The starting design was a 65-residue minibinder with three helices and a C-terminal loop, modelled against a bacterial barstar (barnase inhibitor) domain-containing protein. Its third helix lay across the target, flanked by contacts from the second helix and the loop. All structures and binding effects described here were computed, and would need confirming by experiment.

Target sequence: MDLPVLVIDGAEFSDFDGFAREFSKLLAGHTWSGNLDAFNDILRGGFGTPEGRWVLRWRHSERSRAALGYAATIDRLEGLLRTAHPSNRAAIRARIERARLSAGPTLFDELVEIINDNDVVLDLH

Starting binder sequence: SALERRLATRRGRREVRREVRAAARRLQRRLRAAGLSPAATNRIVVEFKETTYRILIEEFGLPQL

Modelled complex:
Amino acid sequence: MDLPVLVIDGAEFSDFDGFAREFSKLLAGHTWSGNLDAFNDILRGGFGTPEGRWVLRWRHSERSRAALGYAATIDRLEGLLRTAHPSNRAAIRARIERARLSAGPTLFDELVEIINDNDVVLDLH
Amino acid sequence: SALERRLATRRGRREVRREVRAAARRLQRRLRAAGLSPAATNRIVVEFKETTYRILIEEFGLPQL
Repeated sequence: MDLPVLVIDGAEFSDFDGFAREFSKLLAGHTWSGNLDAFNDILRGGFGTPEGRWVLRWRHSERSRAALGYAATIDRLEGLLRTAHPSNRAAIRARIERARLSAGPTLFDELVEIINDNDVVLDLH
Repeated sequence: SALERRLATRRGRREVRREVRAAARRLQRRLRAAGLSPAATNRIVVEFKETTYRILIEEFGLPQL
């Protein structure tokens, strides 16, 4: 039983912006800027990704795990804090503090969780 | 605002996310019916989603992933 396979390669990027560019190549003529709420919606299919179940093959995923570690996580969260609605600021600061202690999920972990929460088979290589 | 109050509950957040997805599907269908290619349609629809979630998060307090 062969599900559609889309490939992203951890050798082709070294930060979150690079991940966004490489993931965008899978989206059939459009660019995703890295908004994770939109990412979650895109993974449900029909906007460049397959409608049903499909496989996301992540080659060299250990490189991505290293590149999207706690430092990248803090960088992203600090960026979010600059434009955050007041009601979100305390939660973002708490996430930053945990990441500074090397605790809680990294950005890589969060991406994997979002992918696994949708109808996508994640294949880490 | 009324939207902010709606986004304060789990039910309201779920309803708004569903409405965004439904609006994106309607936009997609209308652009394709108007003759846009799949690629051009997808570009516009993804941009619609990103802009909509950015506004909901930054201006109305939707909790952020």

At one end of the interface, binder residues from helices 2 and 3 gathered around the target's Phe47. In the middle, binder Glu50 met the loop carrying target Trp32 and Ser33, while binder Arg17, Arg21, Lys49 and Tyr53 faced the helix bearing target Asp37 and Asp41. At the other end, the backbone of the binder's loop hydrogen-bonded to target Asp37, Arg76, Asn88 and Arg95.

## Round 1: A24G/N42T

Binder Ala24 in helix 2 and Asn42 in helix 3 both rested against target Phe47, and the asparagine also touched target His30. Changing them to glycine and threonine was predicted to help binding greatly, and the variant became the current lead.

Gly24 had no consistent partner, whereas Thr42 lay against target Ala28, Gly29 and Phe47. Binder Arg25 lost its contacts with target Phe47 and Glu51. The compact, branched threonine may have fitted these loops better, but neither edit was tested alone.

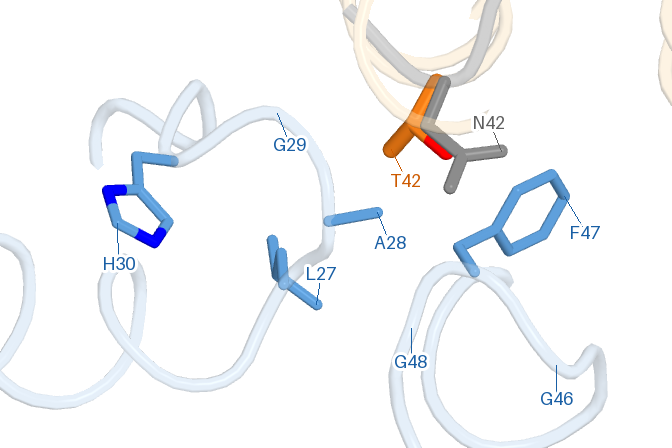
N42T among target residues including Ala28, Gly29, His30 and Phe47, with the old side chain gray, the new one orange and the target's residues blue. In every panel, a dashed line is a polar contact in that particular model; the text counts only contacts that most of the models share.

## Round 2: I57Q

In the current lead, Ile57 of helix 3 only grazed target Asp37, His85 and Asn88. For the I57Q variant, the computed affinity improved, and the edit was carried forward.

Gln57 hydrogen-bonded to target Asn35 and Asp37 and, through its backbone, to target Asn88. Binder Glu50 also gained bonds to the backbone of target Gly34 and Asn35. An amide probably suited this polar patch better than a hydrocarbon could.

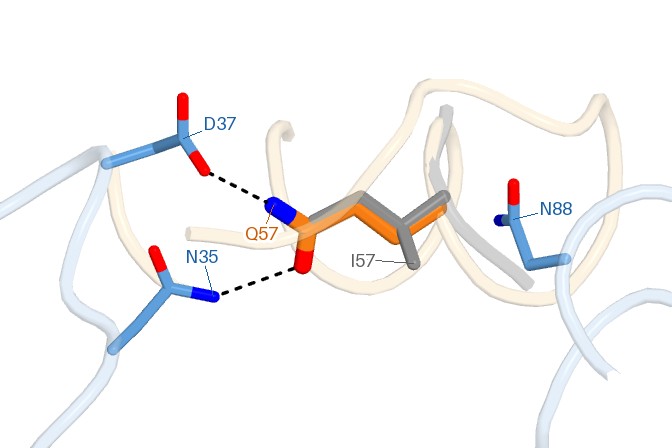
I57Q beside target Asn35, Asp37 and Asn88.

## Round 3: E50Y

Glu50 in helix 3 now lay against target Trp32, Ser33 and Asn35, hydrogen-bonding to the serine side chain and to the target backbone from Ser33 to Asn35. Following E50Y, the complex was predicted to be far less stable, and the edit was dropped.

Tyr50 still touched target Ser33 and Asn35 but made none of those bonds. A carboxylate can accept several hydrogen bonds within a small space, which the bulky phenol apparently could not match.

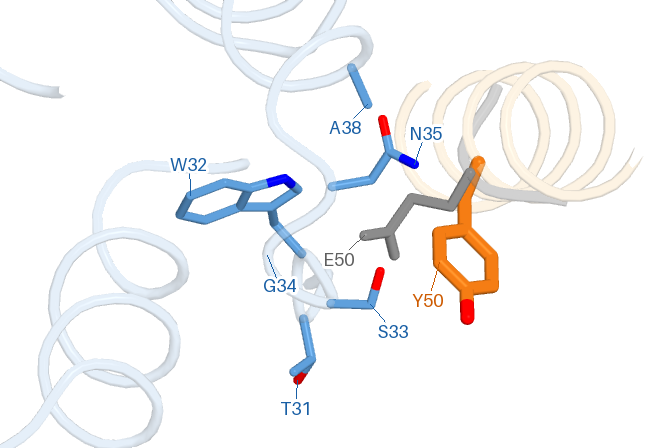
E50Y with the target loop from Thr31 to Asn35.

## Round 4: A39L/V45S

Both edits fell in helix 3, where Ala39 had no regular contact with the target and Val45 leaned on target Phe47. The pair counted as a loss for predicted binding and was set aside.

Leu39 reached target Ala28, and Ser45 stayed against target Phe47, but the binder's loop lost a contact with target Leu80 and a bond to target Asp37. Serine may be a poorer neighbour than valine for an aromatic ring, although the leucine could also have been responsible.

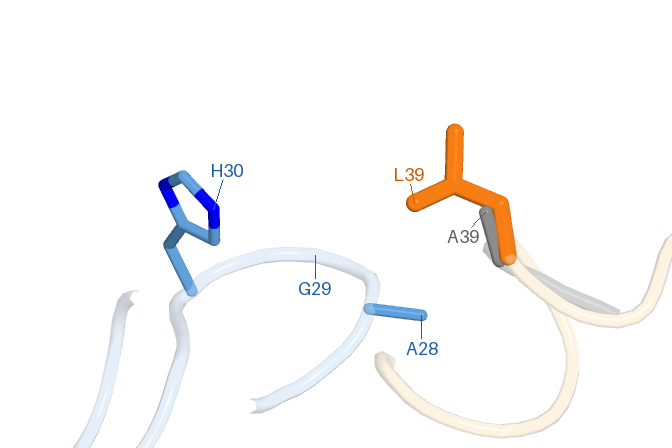
A39L near target Ala28, Gly29 and His30.

## Round 5: E50W/Q64K

This round replaced Glu50, bonded to the target's Ser33 loop, together with Gln64 in the binder's loop, which touched target Leu80 and made a backbone bond to target Arg95. The combination was computed to hurt binding severely, so the current lead stood.

The binder adopted a different pose, with Trp50 against target Leu27, His30, Thr31 and Phe47, and Lys64 against target Ser33. Losing the glutamate's bonds plausibly allowed the shift, though the lysine may have contributed.

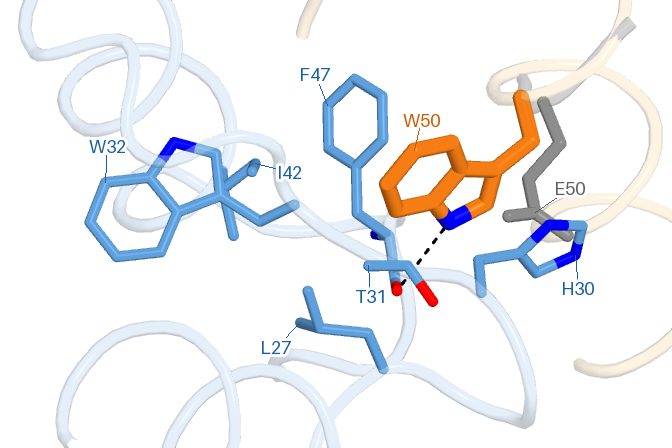
E50W near target Leu27, His30, Thr31 and Phe47, with the old binder laid onto the new pose.

## Round 6: Y53K

Tyr53 in helix 3 covered target Asp37, Ala38 and Asp41 and hydrogen-bonded to the last of these. For the Y53K variant, the expected affinity declined sharply, and the edit was not kept.

The binder could not be placed reliably on the target, so no new contacts could be read. In this sequence, a lysine one turn from binder Lys49 may have crowded positive charges together while giving up the ring's packing.

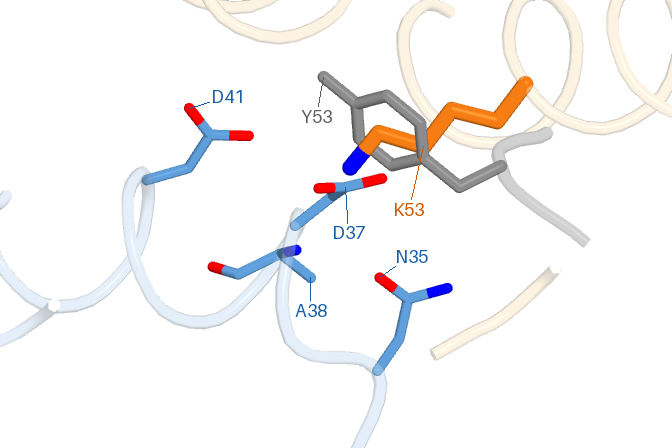
Y53K with target Asn35, Asp37, Ala38 and Asp41.

## Round 7: G61Q

Gly61, in the loop after helix 3, brushed target His85, Ser87 and Asn88. After G61Q, the modelled complex was much less stable, and the glycine was retained.

The variant had no dependable binding pose. Glycine allows backbone angles that other residues disfavour, so a side chain here may have distorted the loop or found too little room.

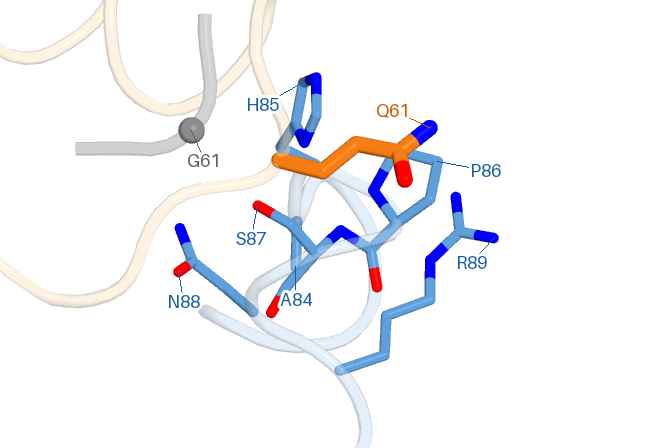
G61Q laid onto the earlier design's pose, beside the target stretch from Ala84 to Arg89.

## Round 8: K49L

Lys49 in helix 3 formed a salt bridge with target Asp41 and also lay against target Phe47. K49L proved a win for predicted binding and joined the current lead.

Leu49 gave up the salt bridge and kept the contact with target Phe47. Binder Arg25 returned to that ring and bonded to the backbone of target Gly45. Nonpolar packing was probably worth more here than charge, particularly as binder Arg21 and Tyr53 already engaged target Asp41.

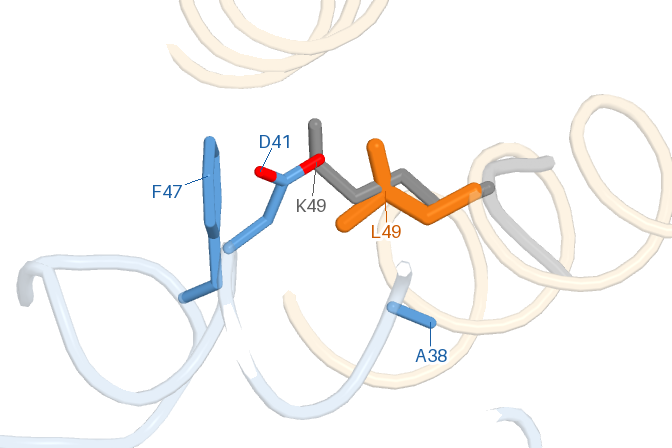
K49L with target Ala38, Asp41 and Phe47.

## Round 9: R43S

Arg43 in helix 3 rested on target Thr31. Shortening it to serine made no appreciable difference to predicted binding, and the arginine stayed.

Ser43 only skimmed target Ala28 and Thr31, while binder Arg21 gained a contact with target Phe47. The long side chain at position 43 seemed to contribute little.

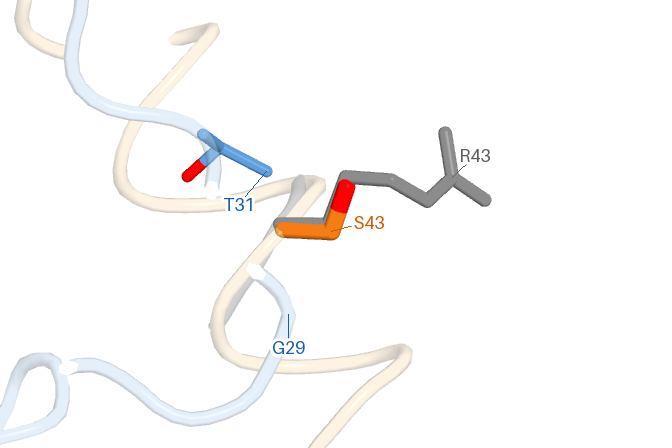
R43S near target Gly29 and Thr31.

## Round 10: E4H

Glu4 linked helix 1 to target His85 through a hydrogen bond. For the E4H variant, the computed affinity held steady, leaving the current lead unchanged.

His4 made no lasting contact with the target. The lost bond was probably worth little, as is common at the edge of an interface, where water competes for polar groups.

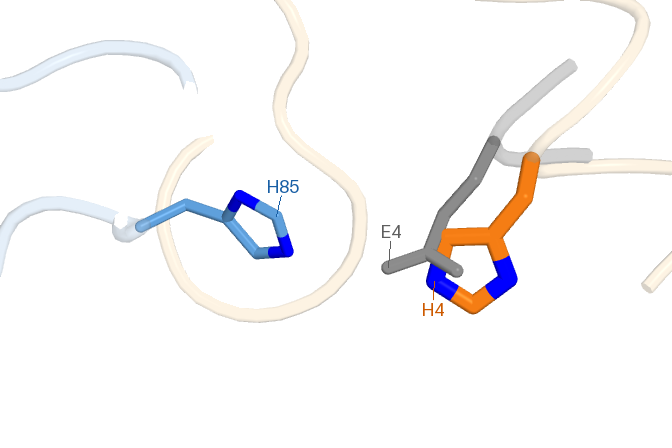
E4H and target His85.

## Round 11: E50H/L62P

Binder Glu50 held its hydrogen bonds to the target loop from Trp32 to Asn35, and Leu62 in the binder's loop made a backbone bond to target Asn88. Following E50H/L62P, the complex was predicted to be far less stable, and both edits were discarded.

His50 bonded only to the backbone of target Ser33, and Pro62 scarcely reached target Asn88. The binder's loop changed partners, and its Arg17 lost the salt bridge to target Asp37. Histidine probably replaced the carboxylate poorly, and proline, which restricts the backbone and lacks an amide hydrogen, may have reshaped the loop. Their effects could not be separated.

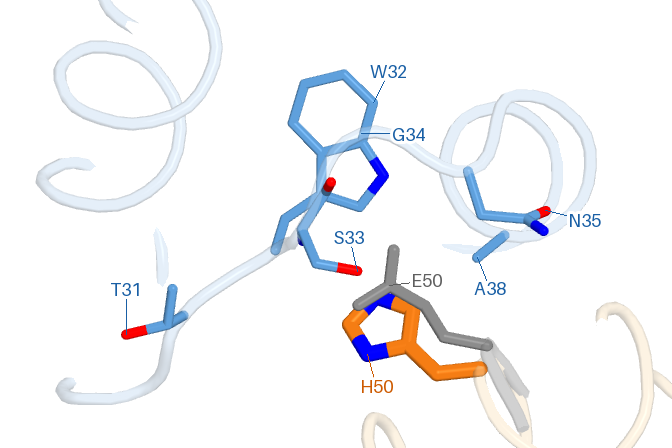
E50H with target Trp32, Ser33, Gly34 and Asn35.

## Round 12: E47R

Glu47 sat in helix 3 without any persistent target contact. Reversing its charge with E47R was neutral for predicted binding, and the edit was not adopted.

Arg47 likewise found no partner, which suggests that this position lay too far outside the interface for its charge to matter.

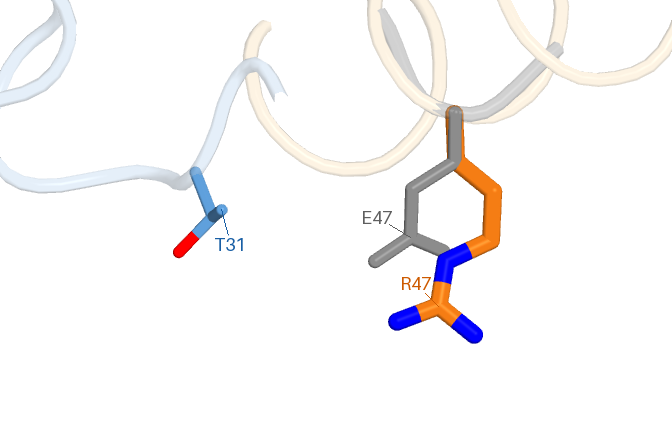
E47R and target Thr31.

## Round 13: R43T

Binder Arg43, still in contact with target Thr31, was next changed to threonine. This left computed binding essentially unchanged, and the current lead was kept.

Thr43 preserved that contact, and binder Arg21 again reached target Phe47. Together with the serine variant, this suggested that position 43 needed neither length nor positive charge.

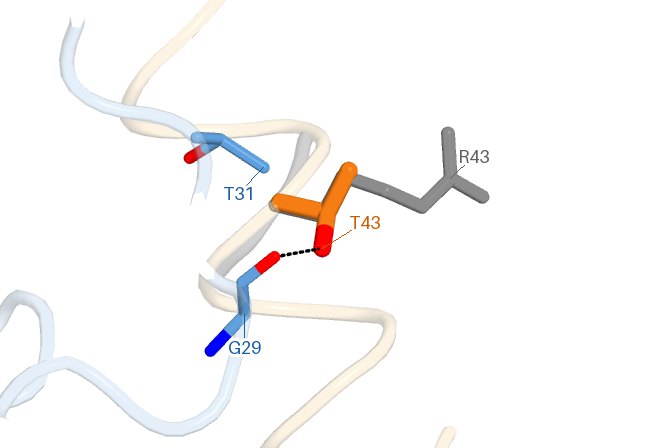
R43T beside target Gly29 and Thr31.

## Round 14: P63N

Pro63 in the binder's loop made only glancing contact with target Asp37 and Asn88. For the P63N variant, the predicted affinity improved, and it became the current lead.

Asn63 touched the same residues just as lightly. Binder Arg17 gained packing against target Asp37, but contacts with target Gly46 and Leu80 disappeared, as did the bond from binder Gly61 to target Asn88. These changes did not explain the gain, although removing proline may have let the loop relax.

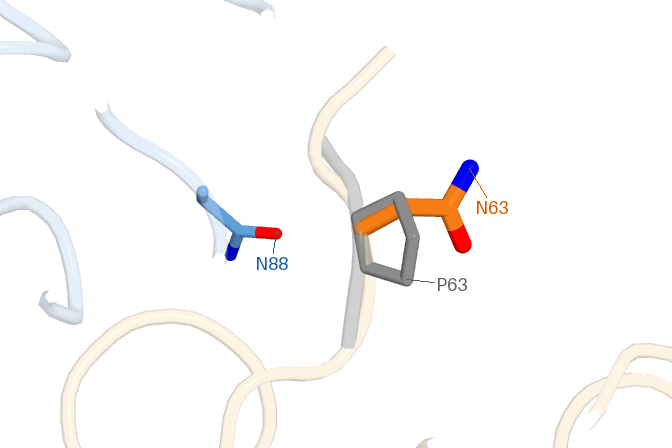
P63N near target Asn88.

## Round 15: R32N

Arg32 in helix 2 had no sustained contact with the target. Following R32N, the modelled complex was about equally stable, and the edit was left out.

Asn32 also stayed clear of the target, which probably accounted for the tolerance. Binder Gln28 regained a bond to the backbone of target Gly46, with no evident benefit.

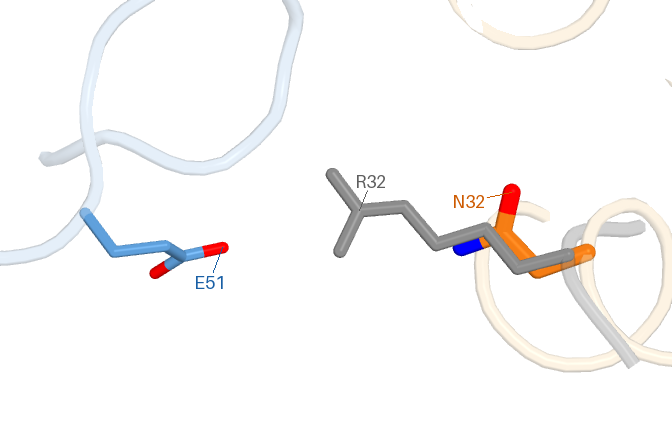
R32N and target Glu51.

## Round 16: Y53K

Y53K recurred in a lead that had since acquired K49L and P63N, with Tyr53 still covering target Asp37, Ala38 and Asp41. This time the edit was neutral for predicted binding, and the tyrosine was retained.

Lys53 formed salt bridges with both target aspartates, while binder Gln57 lost its bond to target Asp37. With binder Lys49 gone, the acidic patch may have been free to accept a lysine from position 53, although a role for P63N could not be excluded. The cost of the same edit thus depended on the surrounding sequence.

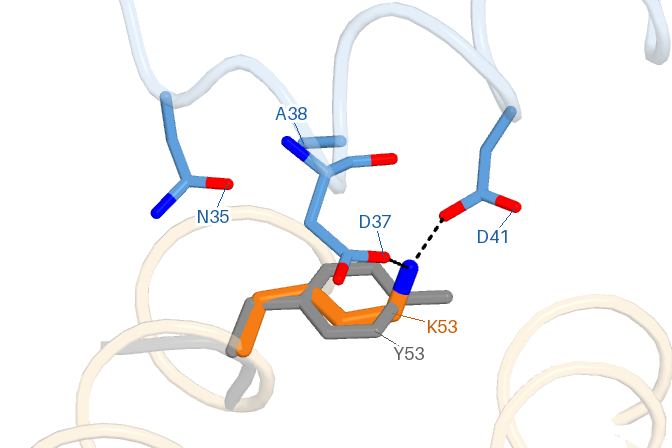
Y53K beside target Asn35, Asp37, Ala38 and Asp41.

## Round 17: R21K

Arg21 in helix 2 formed a salt bridge with target Asp41 while lying against the similarly charged target Arg44. Exchanging it for lysine was not predicted to change binding appreciably, and the arginine remained.

Lys21 still touched target Asp41 but lost both the salt bridge and the close approach to target Arg44. The lost attraction and the relieved repulsion may have roughly cancelled.

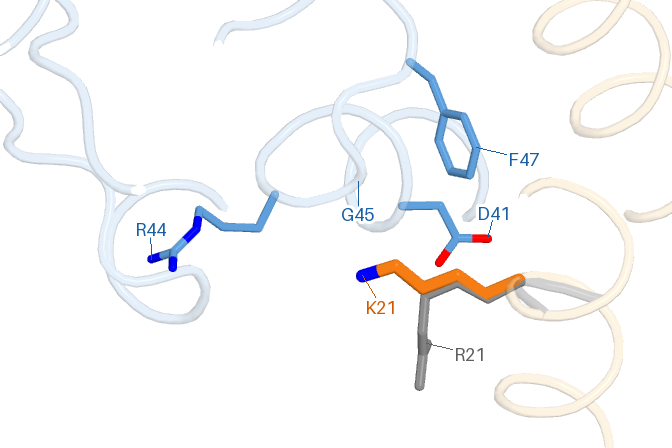
R21K with target Asp41, Arg44, Gly45 and Phe47.

## Round 18: R17E/L62M

Arg17 in helix 2 made a salt bridge with target Asp37, and the backbone of binder Leu62 bonded to target Asn88. For the R17E/L62M variant, the computed affinity declined, and neither edit was kept.

Glu17 placed a negative charge near target Asp37, whereas Met62 preserved the backbone bond. Repulsion in place of attraction was the likelier cause, though no variant isolated it.

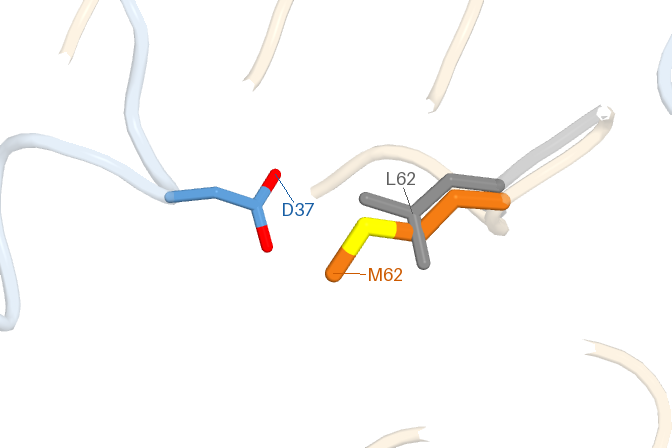
L62M near target Asp37.

## The resulting design

The best design overall came from round 14 and carried A24G/N42T/K49L/I57Q/P63N. It was predicted to bind far better than the starting design, with a confidently modelled interface.

Final binder sequence: SALERRLATRRGRREVRREVRAAGRRLQRRLRAAGLSPAATTRIVVEFLETTYRILQEEFGLNQL

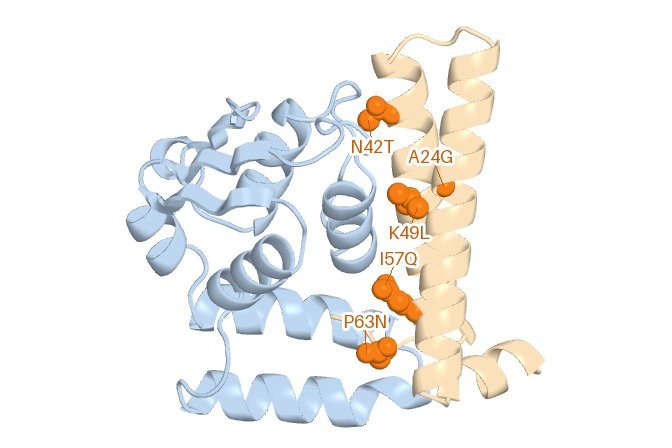
The whole final complex, with the target pale blue, the binder pale orange and the side chains that differ from the start as orange spheres.

The predictions favoured a third helix matched to three neighbouring target surfaces. Around target Phe47, they favoured nonpolar packing from binder Leu49 and probably Val45, with Thr42 and Gly24 supported only as a pair. At the target's Ser33 loop, they favoured glutamate at binder position 50, accepting hydrogen bonds from the backbone. Along the target's acidic helix, they favoured hydrogen-bond donors and positive charge, supplied by binder Gln57, Tyr53 and probably Arg17. Lysine served as well as arginine at position 21, but matched tyrosine at 53 only in the later lead.

In the binder's loop, which bonded mainly through its backbone, glycine was preferred at 61 and asparagine over proline at 63. Binder positions 4, 32, 43 and 47 tolerated the edits tried. The predictions argued against aromatic replacements for Glu50, glutamine at 61, and lysines at both 49 and 53. Less certainly, since the evidence came from paired edits, they also disfavoured an acid at 17, serine at 45 and proline at 62.